Scientist: Which surface of the target does this binder cover?

Colleague: A patch of strands and loops near the C-terminal end of UDP-N-acetylbacillosamine N-acetyltransferase from Bacillus subtilis. All structures and binding outcomes here are computed predictions, not measurements.

Scientist: The target sequence is: MKNVAIVGDGGHGKVIRELINARSDTRLAAVLDDKFKTFEGGKEWYTGPPKAVTELRRLIPDVLFLIAVGNNSVRKQLAERLGLGKDDFITLIHPSAIVSKSAVIGEGTVIMAGAIIQADARIGAHCIINTGAVAEHDNQISDYVHLSPRATLSGAVSVQEGAHVGTGASVIPQIIIGAWSIVGAGSAVIRSIPDRVTAAGAPARIISSIQTSNKG

The starting 68-residue minibinder is: SKELIEKIKKYNDEEKKKLLPELKKKYKAGEISQEEYSDLLIAIANEAKDDKVQFAAVKLLHAADKAQ

Co-folded model of the target and the binder:
């Protein structure tokens, strides 16, 4: 029995809690979110702010964490500020997902119901492979990627750090999706996408750059 | 401008590639706005057949964003 704490209490968090309940080997131990001011015990699980990871680990030394936040940049910021190591994060796979034995999946990644991960796919850390998404053979998916529901990658596609492939988007073989880029829902990607752009349509075209906000 | 965007559609990739430093100069000199510069760079990126030309246009687009 693995004790799991999630960081994030929004819509994605609800789905992650259902995934935890669908597995026979995991239990929800805590929900951490900025909305909680203090670390408290509840009827079924603890609640608290994200900084409570230290106190939670004292109470439950074997607790594992998953960042249940849909936005890729926010998920990365949380992963960096929690003070946790790679071994502190769990990889969660829904029982209905089909995952090739030859696939490699990094820490903190979640594979949702009905997702398909094919031979020799490599998926990085803190990814969201959402409901019914397909990562075909030899896909190279970097850290903090989100494949939205029913996004479909053909063989040997590379998706670089922080990219978001929108709901129902399709990507032909050997395409590279650039870092921190967004592929719009329902798009047909037939040409590699540069870093930090939004591309959409069938065929997908660049519609804008994605600006970074500066924080001190 | 609309006129230059229509010309970009007719340019080959060598012409598009040569246009990039010219647009950068105009932007740096204040002769075109950041919004206008960005629109022209996106047009070049979408119309370029060579990924290297697309990449070069997007690299300039990102540099203009960081100047803030």
């Amino acid at each position: 029995m693995k004790n799991v704490a999630i960081v994030g209490d929004g819509g994605h968090g609800k789905v992650i809690r259902e995934l935890i309940n669908a597995r026979s080997d995991t239990r929800l131990a805590a929900v951490l979110d900025d909305k909680f001011k203090t670390f408290e015990g509840g009827k079924e699980w603890y609640t608290g702010p994200p900084k409570a990871v230290t106190e939670l680990r004292r109470l439950i030394p074997d607790v594992l964490f998953l960042i249940a936040v849909g936005n890729n940049s926010v998920r990365k910021q949380l992963a960096e500020r929690l003070g946790l190591g790679k071994d502190d994060f769990i990889t969660l796979i829904h029982p209905s997902a089909i995952v090739s034995k030859s696939a490699v999946i990094g820490e903190g990644t979640v594979i949702m119901a009905g997702a398909i991960i094919q031979a020799d796919a490599r998926i990085g850390a803190h990814c969201i492979i959402n409901t019914g998404a397909v990562a075909e053979h030899d896909n190279q998916i970097s850290d903090y990627v989100h494949l939205s529901p029913r996004a479909t990658l053909s063989g040997a596609v590379s998706v670089q750090e922080g990219a978001h492939v929108g709901t129902g988007a399709s990507v032909i073989p050997q395409i590279i999706i650039g870092a921190w880029s967004i592929v719009g829902a329902g798009s047909a990607v037939i040409r590699s996408i540069p870093d930090r752009v939004t591309a959409a349509g069938a065929p997908a075209r660049i519609i804008s750059s994605i600006q970074t906000s500066n924080k001190g | 401008s609309k006129e230059l965007i229509e010309k970009i559609k007719k340019y080959n990739d060598e012409e598009k590639k040569k246009l990039l430093p010219e647009l950068k100069k105009k932007y740096k000199a204040g002769e075109i706005s950041q919004e206008e510069y960005s629109d022209l760079l996106i047009a070049i990126a979408n119309e370029a057949k060579d990924d290297k030309v697309q990449f070069a246009a997007v690299k300039l687009l990102h540099a203009a964003d960081k100047a803030q």

What would you anticipate from Ile42→Phe + Gln68→Ile in the binder? Ile42, on helix 3, rests against target Ile206; terminal Gln68 has no steady partner.

Colleague: A predicted decline, so the start remains the working design. Phe42 additionally reaches target Ser208 and Ser209, while binder Leu61 leaves that Ser209. The ring may disturb neighboring packing, though neither mutation is tested alone.

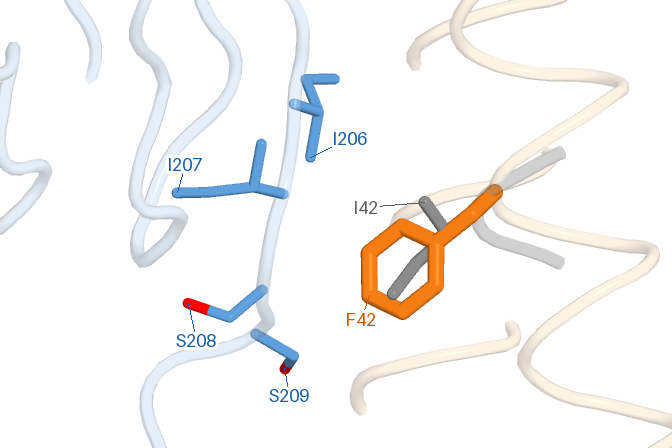
Ile42→Phe beside target Ile206, Ser208 and Ser209, with the old side chain gray, the new orange and target residues blue. Only one of the repeated predictions is pictured each time, with dashes for its possible hydrogen bonds; the description keeps to bonds found in a majority of the models.

Scientist: Is Phe55→Tyr likely to gain or lose affinity? Phe55, on binder helix 4, has no stable target contact.

Colleague: Likely to gain, and it becomes the working design. Tyr55 lies against target Pro194, plausibly helping because aromatic rings pack well with proline.

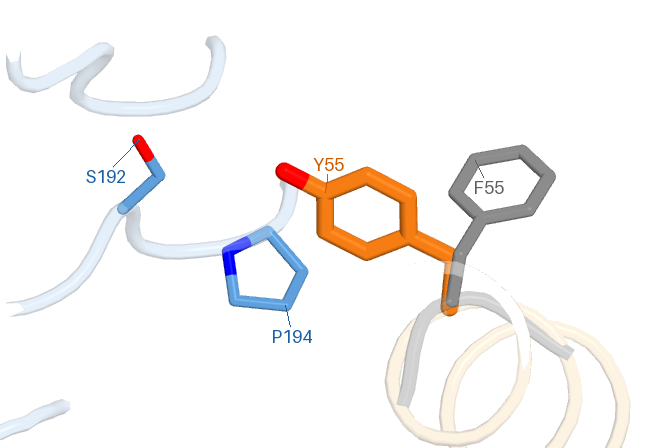
Phe55→Tyr with target Ser192 and Pro194.

Scientist: What is the net effect of Tyr55→Phe + His62→Glu? Tyr55 touches target Pro194; His62, also on helix 4, hydrogen-bonds to target Asp195 and Arg196.

Colleague: A large predicted loss. Phe55 still meets the proline, but Glu62 trades histidine's bonds for a backbone hydrogen bond with target Gln211. Losing that anchor probably compounds undoing the tyrosine.

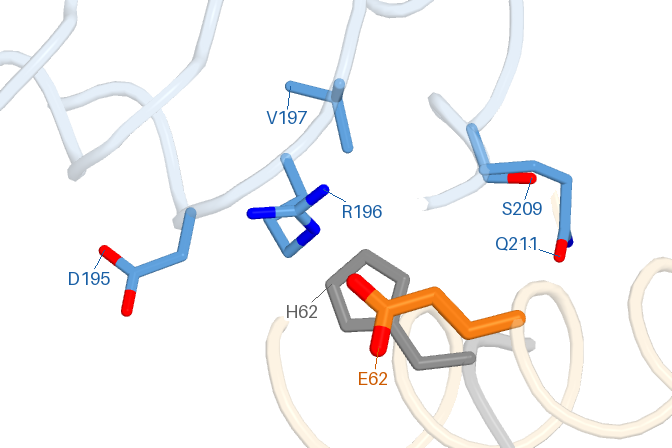
His62→Glu with target Asp195, Arg196 and Gln211.

Scientist: Is the Asp51→Tyr + Gln54→Glu variant tighter or looser? On helix 4, Asp51 forms a salt bridge with target Arg191, and Gln54 touches target Arg191, Pro194 and Ile206.

Colleague: Slightly looser in the prediction, so it is dropped. Tyr51 finds no steady partner, while Glu54 takes over the salt bridge, perhaps cushioning the loss.

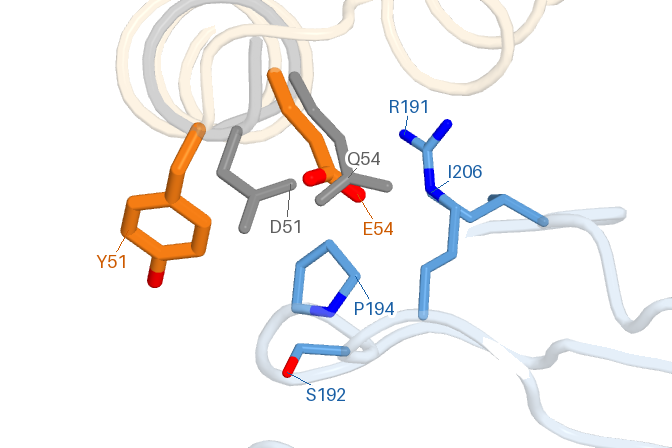
Asp51→Tyr + Gln54→Glu with target Arg191 and Pro194.

Scientist: What would you expect from Asn46→Met? Asn46, on helix 3, nestles against target Arg205 and Ile206, hydrogen-bonding to the latter's backbone.

Colleague: A steep predicted decline, with no reliable placement of the binder. Methionine lacks the amide that probably secures this target strand.

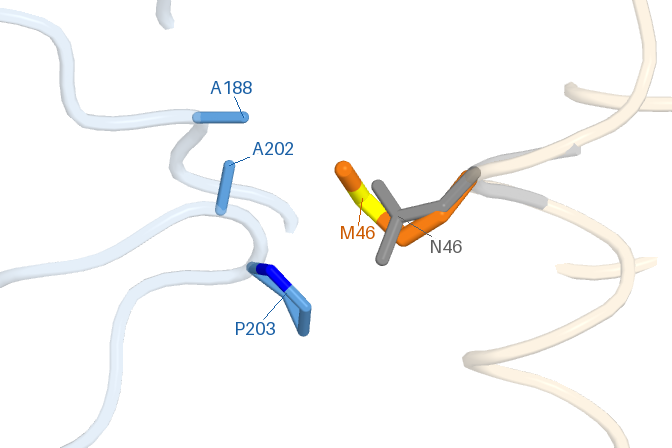
Asn46→Met, with the old binder overlaid on the new pose, near target Ala188, Ala202 and Pro203.

Scientist: Would Ala45→Asp + Tyr55→Leu gain or lose affinity? Ala45, on helix 3, grazes target Arg191 and Ile206; Tyr55 meets target Pro194.

Colleague: It is likely to lose heavily, and its docking is uncertain. Aspartate may fit poorly beside the nonpolar isoleucine, but replacing tyrosine could also matter.

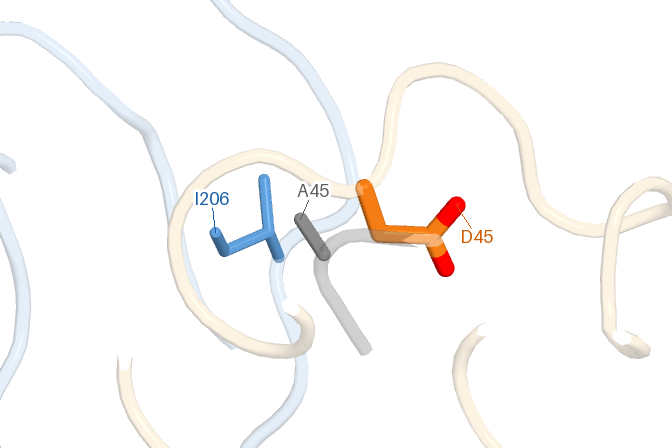
Ala45→Asp with target Ile206.

Scientist: What is the net effect of Asp50→Ser + Gln54→Met? Binder loop residue Asp50 brushes target Arg191; Gln54 contacts target Arg191, Pro194 and Ile206.

Colleague: A predicted gain, and both carry forward. Ser50 makes a backbone hydrogen bond with target Arg191, while Met54 lies against that arginine and target Pro194. Flexible methionine may suit their hydrocarbon surfaces, though either mutation could be responsible.

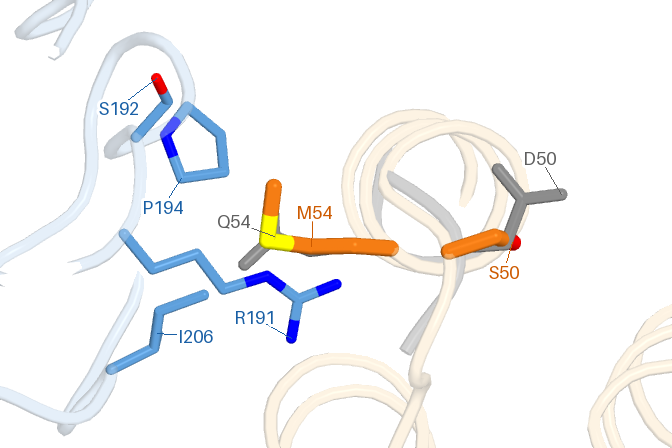
Asp50→Ser + Gln54→Met with target Arg191 and Pro194.

Scientist: Is Lys24→Glu + Gln34→Tyr tighter or looser? These binder positions, on helices 2 and 3, have no lasting target contacts.

Colleague: Neither; predicted affinity is about level, so the working design stays. Tyr34 hydrogen-bonds to target Gln211 without evident net benefit.

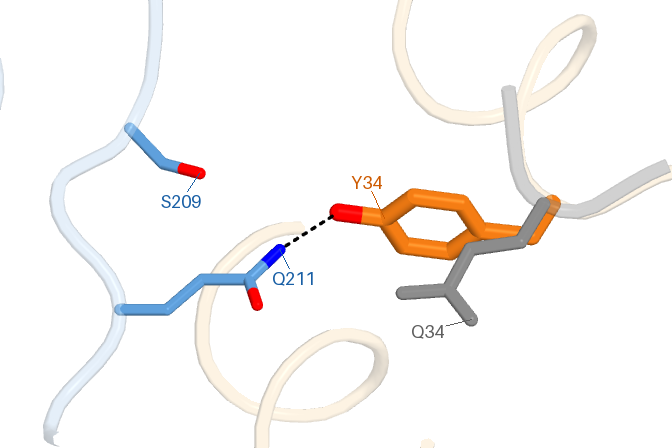
Gln34→Tyr with target Ser209 and Gln211.

Scientist: What do you anticipate for Ala45→Glu + Met54→Tyr? Ala45 skims target Arg191 and Ile206; Met54 leans on target Arg191 and Pro194.

Colleague: A sharp predicted decline, without a dependable bound arrangement. Both replacements are bulkier, so crowding is plausible.

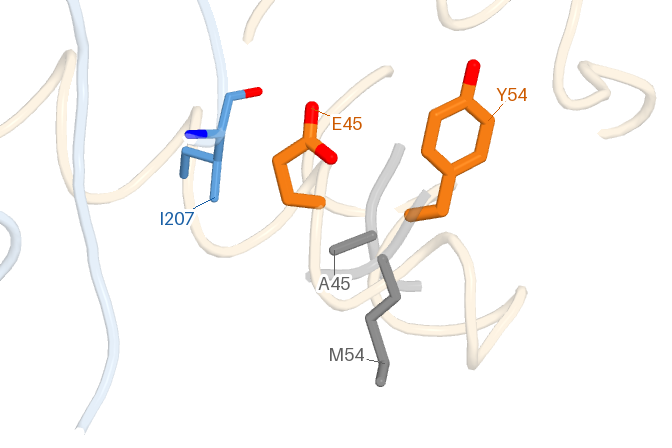
Ala45→Glu + Met54→Tyr, with the old binder overlaid on the new pose, near target Ile207.

Scientist: Should Met54→Gln + Asp65→Glu gain or lose affinity? Met54 covers target Arg191 and Pro194; Asp65, on helix 4, hydrogen-bonds to target Ser209 and touches target Gln211.

Colleague: It is likely to lose. Gln54 adds a hydrogen bond to target Ser192's backbone, while Glu65 keeps the serine bond but leaves target Gln211. Binder His62 shifts its bonding from target Asp195 to Arg196. These mixed changes don't clearly explain the loss.

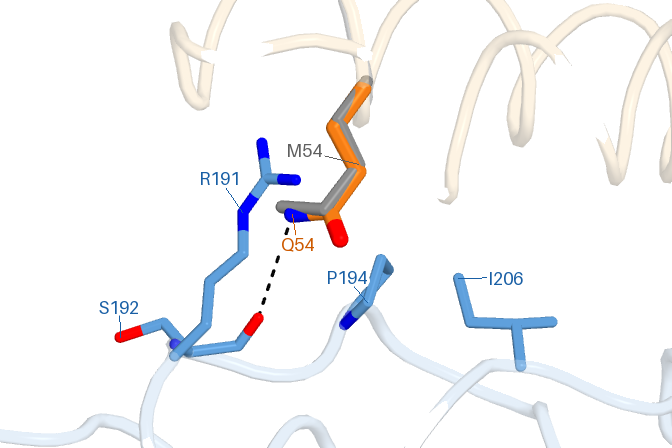
Met54→Gln with target Arg191, Ser192 and Pro194.

Scientist: What is the net result of Asn46→Val + Lys66→Gln? Asn46 bonds to target Ile206's backbone; Lys66, on helix 4, has no regular partner.

Colleague: A large predicted loss, with the binder's position unresolved. Valine's side chain cannot hydrogen-bond, making it the likelier cause.

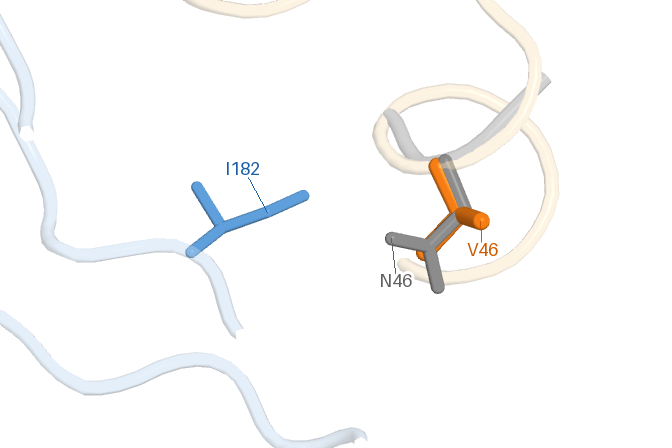
Asn46→Val, with the old binder overlaid on the new pose, near target Ile182.

Scientist: Is Lys16→Met + Gln34→Tyr tighter or looser? Neither Lys16, on binder helix 2, nor Gln34 steadily touches the target.

Colleague: Tighter, by prediction, and both join the working design. Tyr34 again bonds to target Gln211, while Met16 makes no steady contact. The earlier variant had that bond without gaining, so contacts alone don't explain the difference.

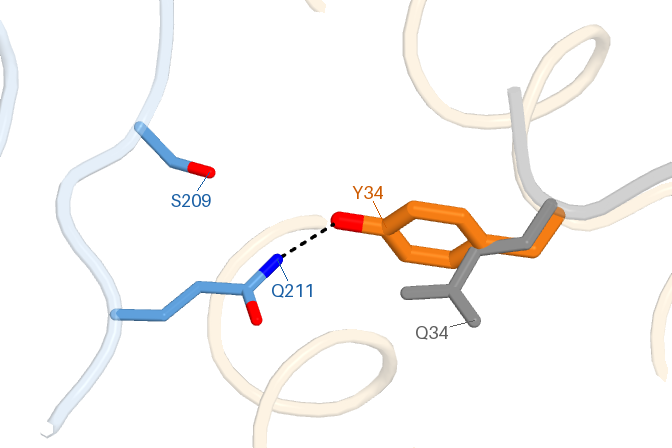
Gln34→Tyr with target Ser209 and Gln211.

Scientist: What would you expect from Asp51→Val + His62→Lys? Asp51 pairs with target Arg191; His62 bonds to target Asp195's backbone and rests on target Arg196.

Colleague: A severe predicted decline, with no trustworthy docking. Valine removes a charge partner, and lysine may be repelled by target Arg196; either could contribute.

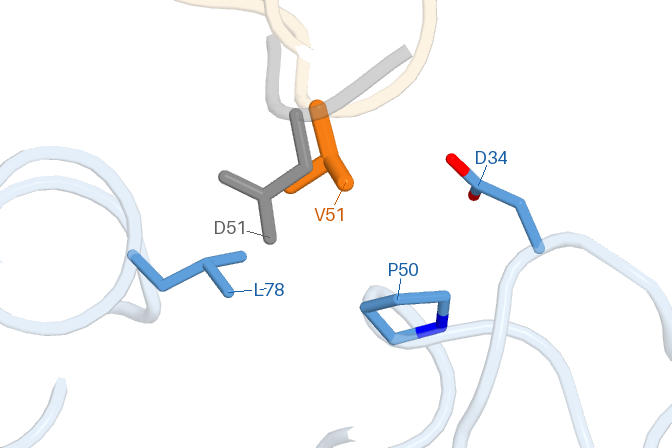
Asp51→Val, with the old binder overlaid on the new pose, near target Asp34, Pro50 and Leu78.

Scientist: Is Ile42→Lys + Met54→Trp likely to gain or lose? Ile42 meets target Ile206, and Met54 meets target Arg191 and Pro194.

Colleague: Likely to lose a great deal, and the complex is poorly defined. Lysine brings charge to a nonpolar contact, and tryptophan may be too large.

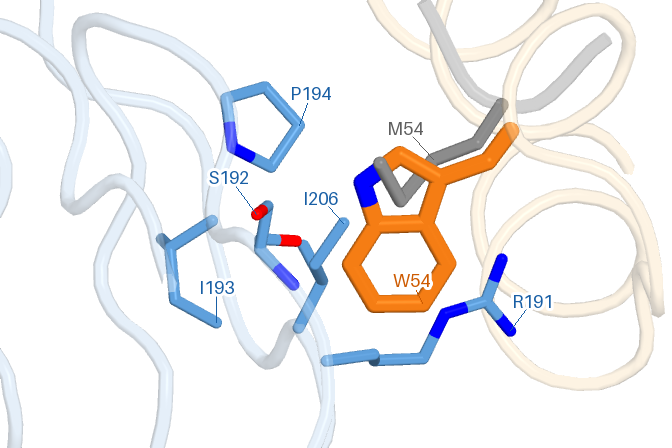
Met54→Trp with target Arg191, Pro194 and Ile206.

Scientist: What net effect comes from Asn46→Tyr, replacing the amide bonded to target Ile206's backbone?

Colleague: A large predicted loss. Tyr46 hydrogen-bonds to target Arg205 and touches target Ile207, but the backbone bond disappears. Binder Ile42 leaves target Ile206, and binder Glu47 loses its salt bridge with target Arg205. The ring apparently shifts helix 3.

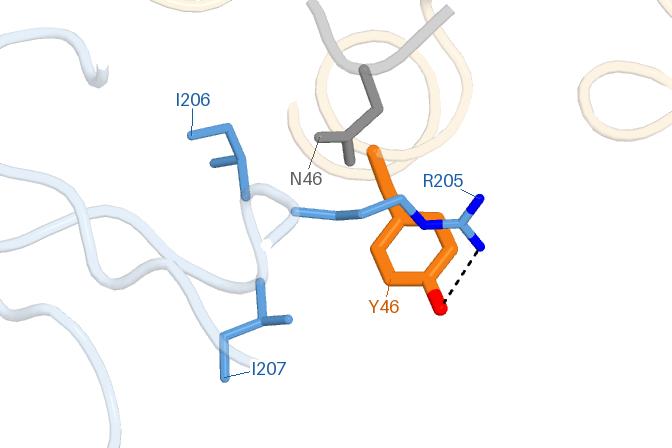
Asn46→Tyr with target Arg205, Ile206 and Ile207.

Scientist: Is Asn46→Ile + Met54→Trp tighter or looser? Asn46 sits against target Arg205 and Ile206, and Met54 against target Arg191 and Pro194.

Colleague: Predicted to be far looser, with no settled placement. Both the missing amide and the added bulk may hurt.

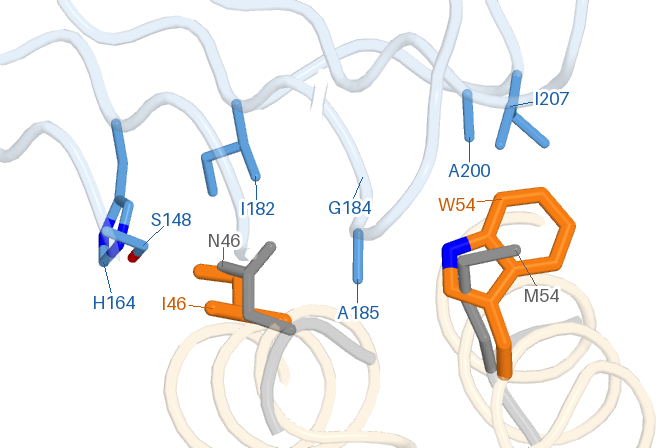
Asn46→Ile + Met54→Trp, with the old binder overlaid on the new pose, near target His164, Ile182 and Ile207.

Scientist: What do you anticipate from Tyr34→Lys + Tyr55→Lys? The tyrosines contact target Gln211 and Pro194, respectively.

Colleague: Essentially no predicted change, so the tyrosines stay. Neither lysine holds a target contact, and binder Asp51 loses its salt bridge. Binder Asp65 gains a backbone hydrogen bond with target Gln211, which may compensate, but the lost contacts appear dispensable here.

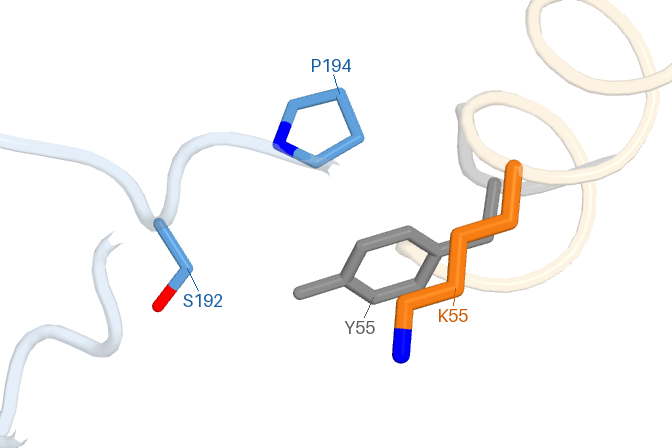
Tyr55→Lys with target Ser192 and Pro194.

Scientist: Would Asn46→Gln + Gln68→Asp gain or lose affinity? Asn46 bonds to target Ile206's backbone; Gln68 only brushes target Lys215.

Colleague: It is likely to lose substantially, with no convincing bound structure. Glutamine keeps the amide but adds a carbon, suggesting that reach matters, although Asp68 may contribute.

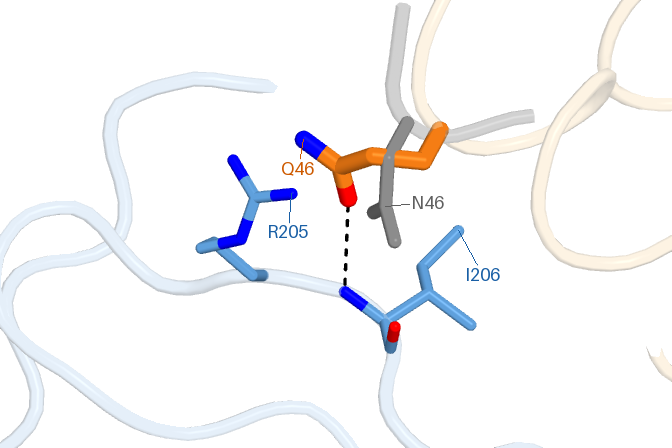
Asn46→Gln with target Arg205 and Ile206.

Scientist: What is the net effect of Ile42→Thr + Asn46→Asp? Both original residues engage target Ile206.

Colleague: A large predicted loss, leaving the docking uncertain. Threonine offers less nonpolar surface, and aspartate matches asparagine's size but lacks its hydrogen-bond donor. Either could undermine contact with the strand.

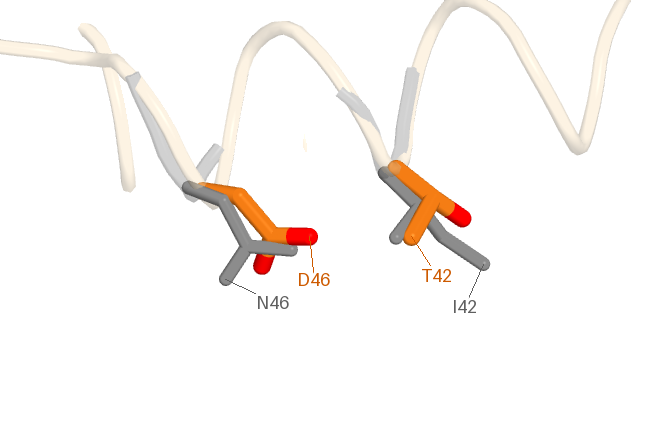
Ile42→Thr + Asn46→Asp, with the old binder overlaid on the new pose.

Scientist: Which design comes out best overall?

Colleague: The one carrying Lys16→Met + Gln34→Tyr + Asp50→Ser + Gln54→Met + Phe55→Tyr. Its predicted binding is far better than the start's, and its interface is modelled with confidence.

Its sequence is: SKELIEKIKKYNDEEMKKLLPELKKKYKAGEISYEEYSDLLIAIANEAKSDKVMYAAVKLLHAADKAQ

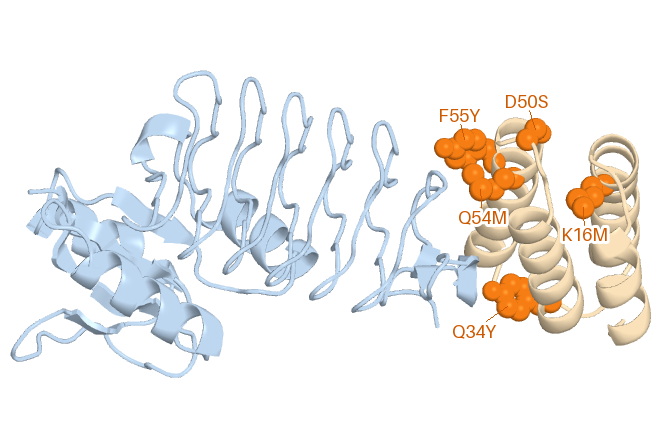
The final complex, with the target pale blue, the binder pale orange and side chains that differ from the start as orange spheres.

Scientist: So what does this target want from a binder?

Colleague: Most clearly, the predictions favor binder Asn46, a short amide bonded to target Ile206's backbone. Every variant replacing it fares far worse, including two single mutations. Beside it, the favored design has nonpolar Ile42 against target Ile206, acidic Glu47 paired with target Arg205, and a small Ala45.

At the target's Arg191 and Pro194 loop, the predictions favor Ser50 together with flexible Met54, and tyrosine over phenylalanine at binder position 55. That ring and binder Asp51's salt bridge do not appear essential. Further along helix 4, His62 holds target Asp195's backbone and Asp65 bonds to target Ser209. Binder Met16 and Tyr34 help when introduced together.

The predictions argue against acids at binder position 45, bulky aromatics at 54, charged replacements at 62 and swapping out Ile42, though those warnings all come from paired mutations.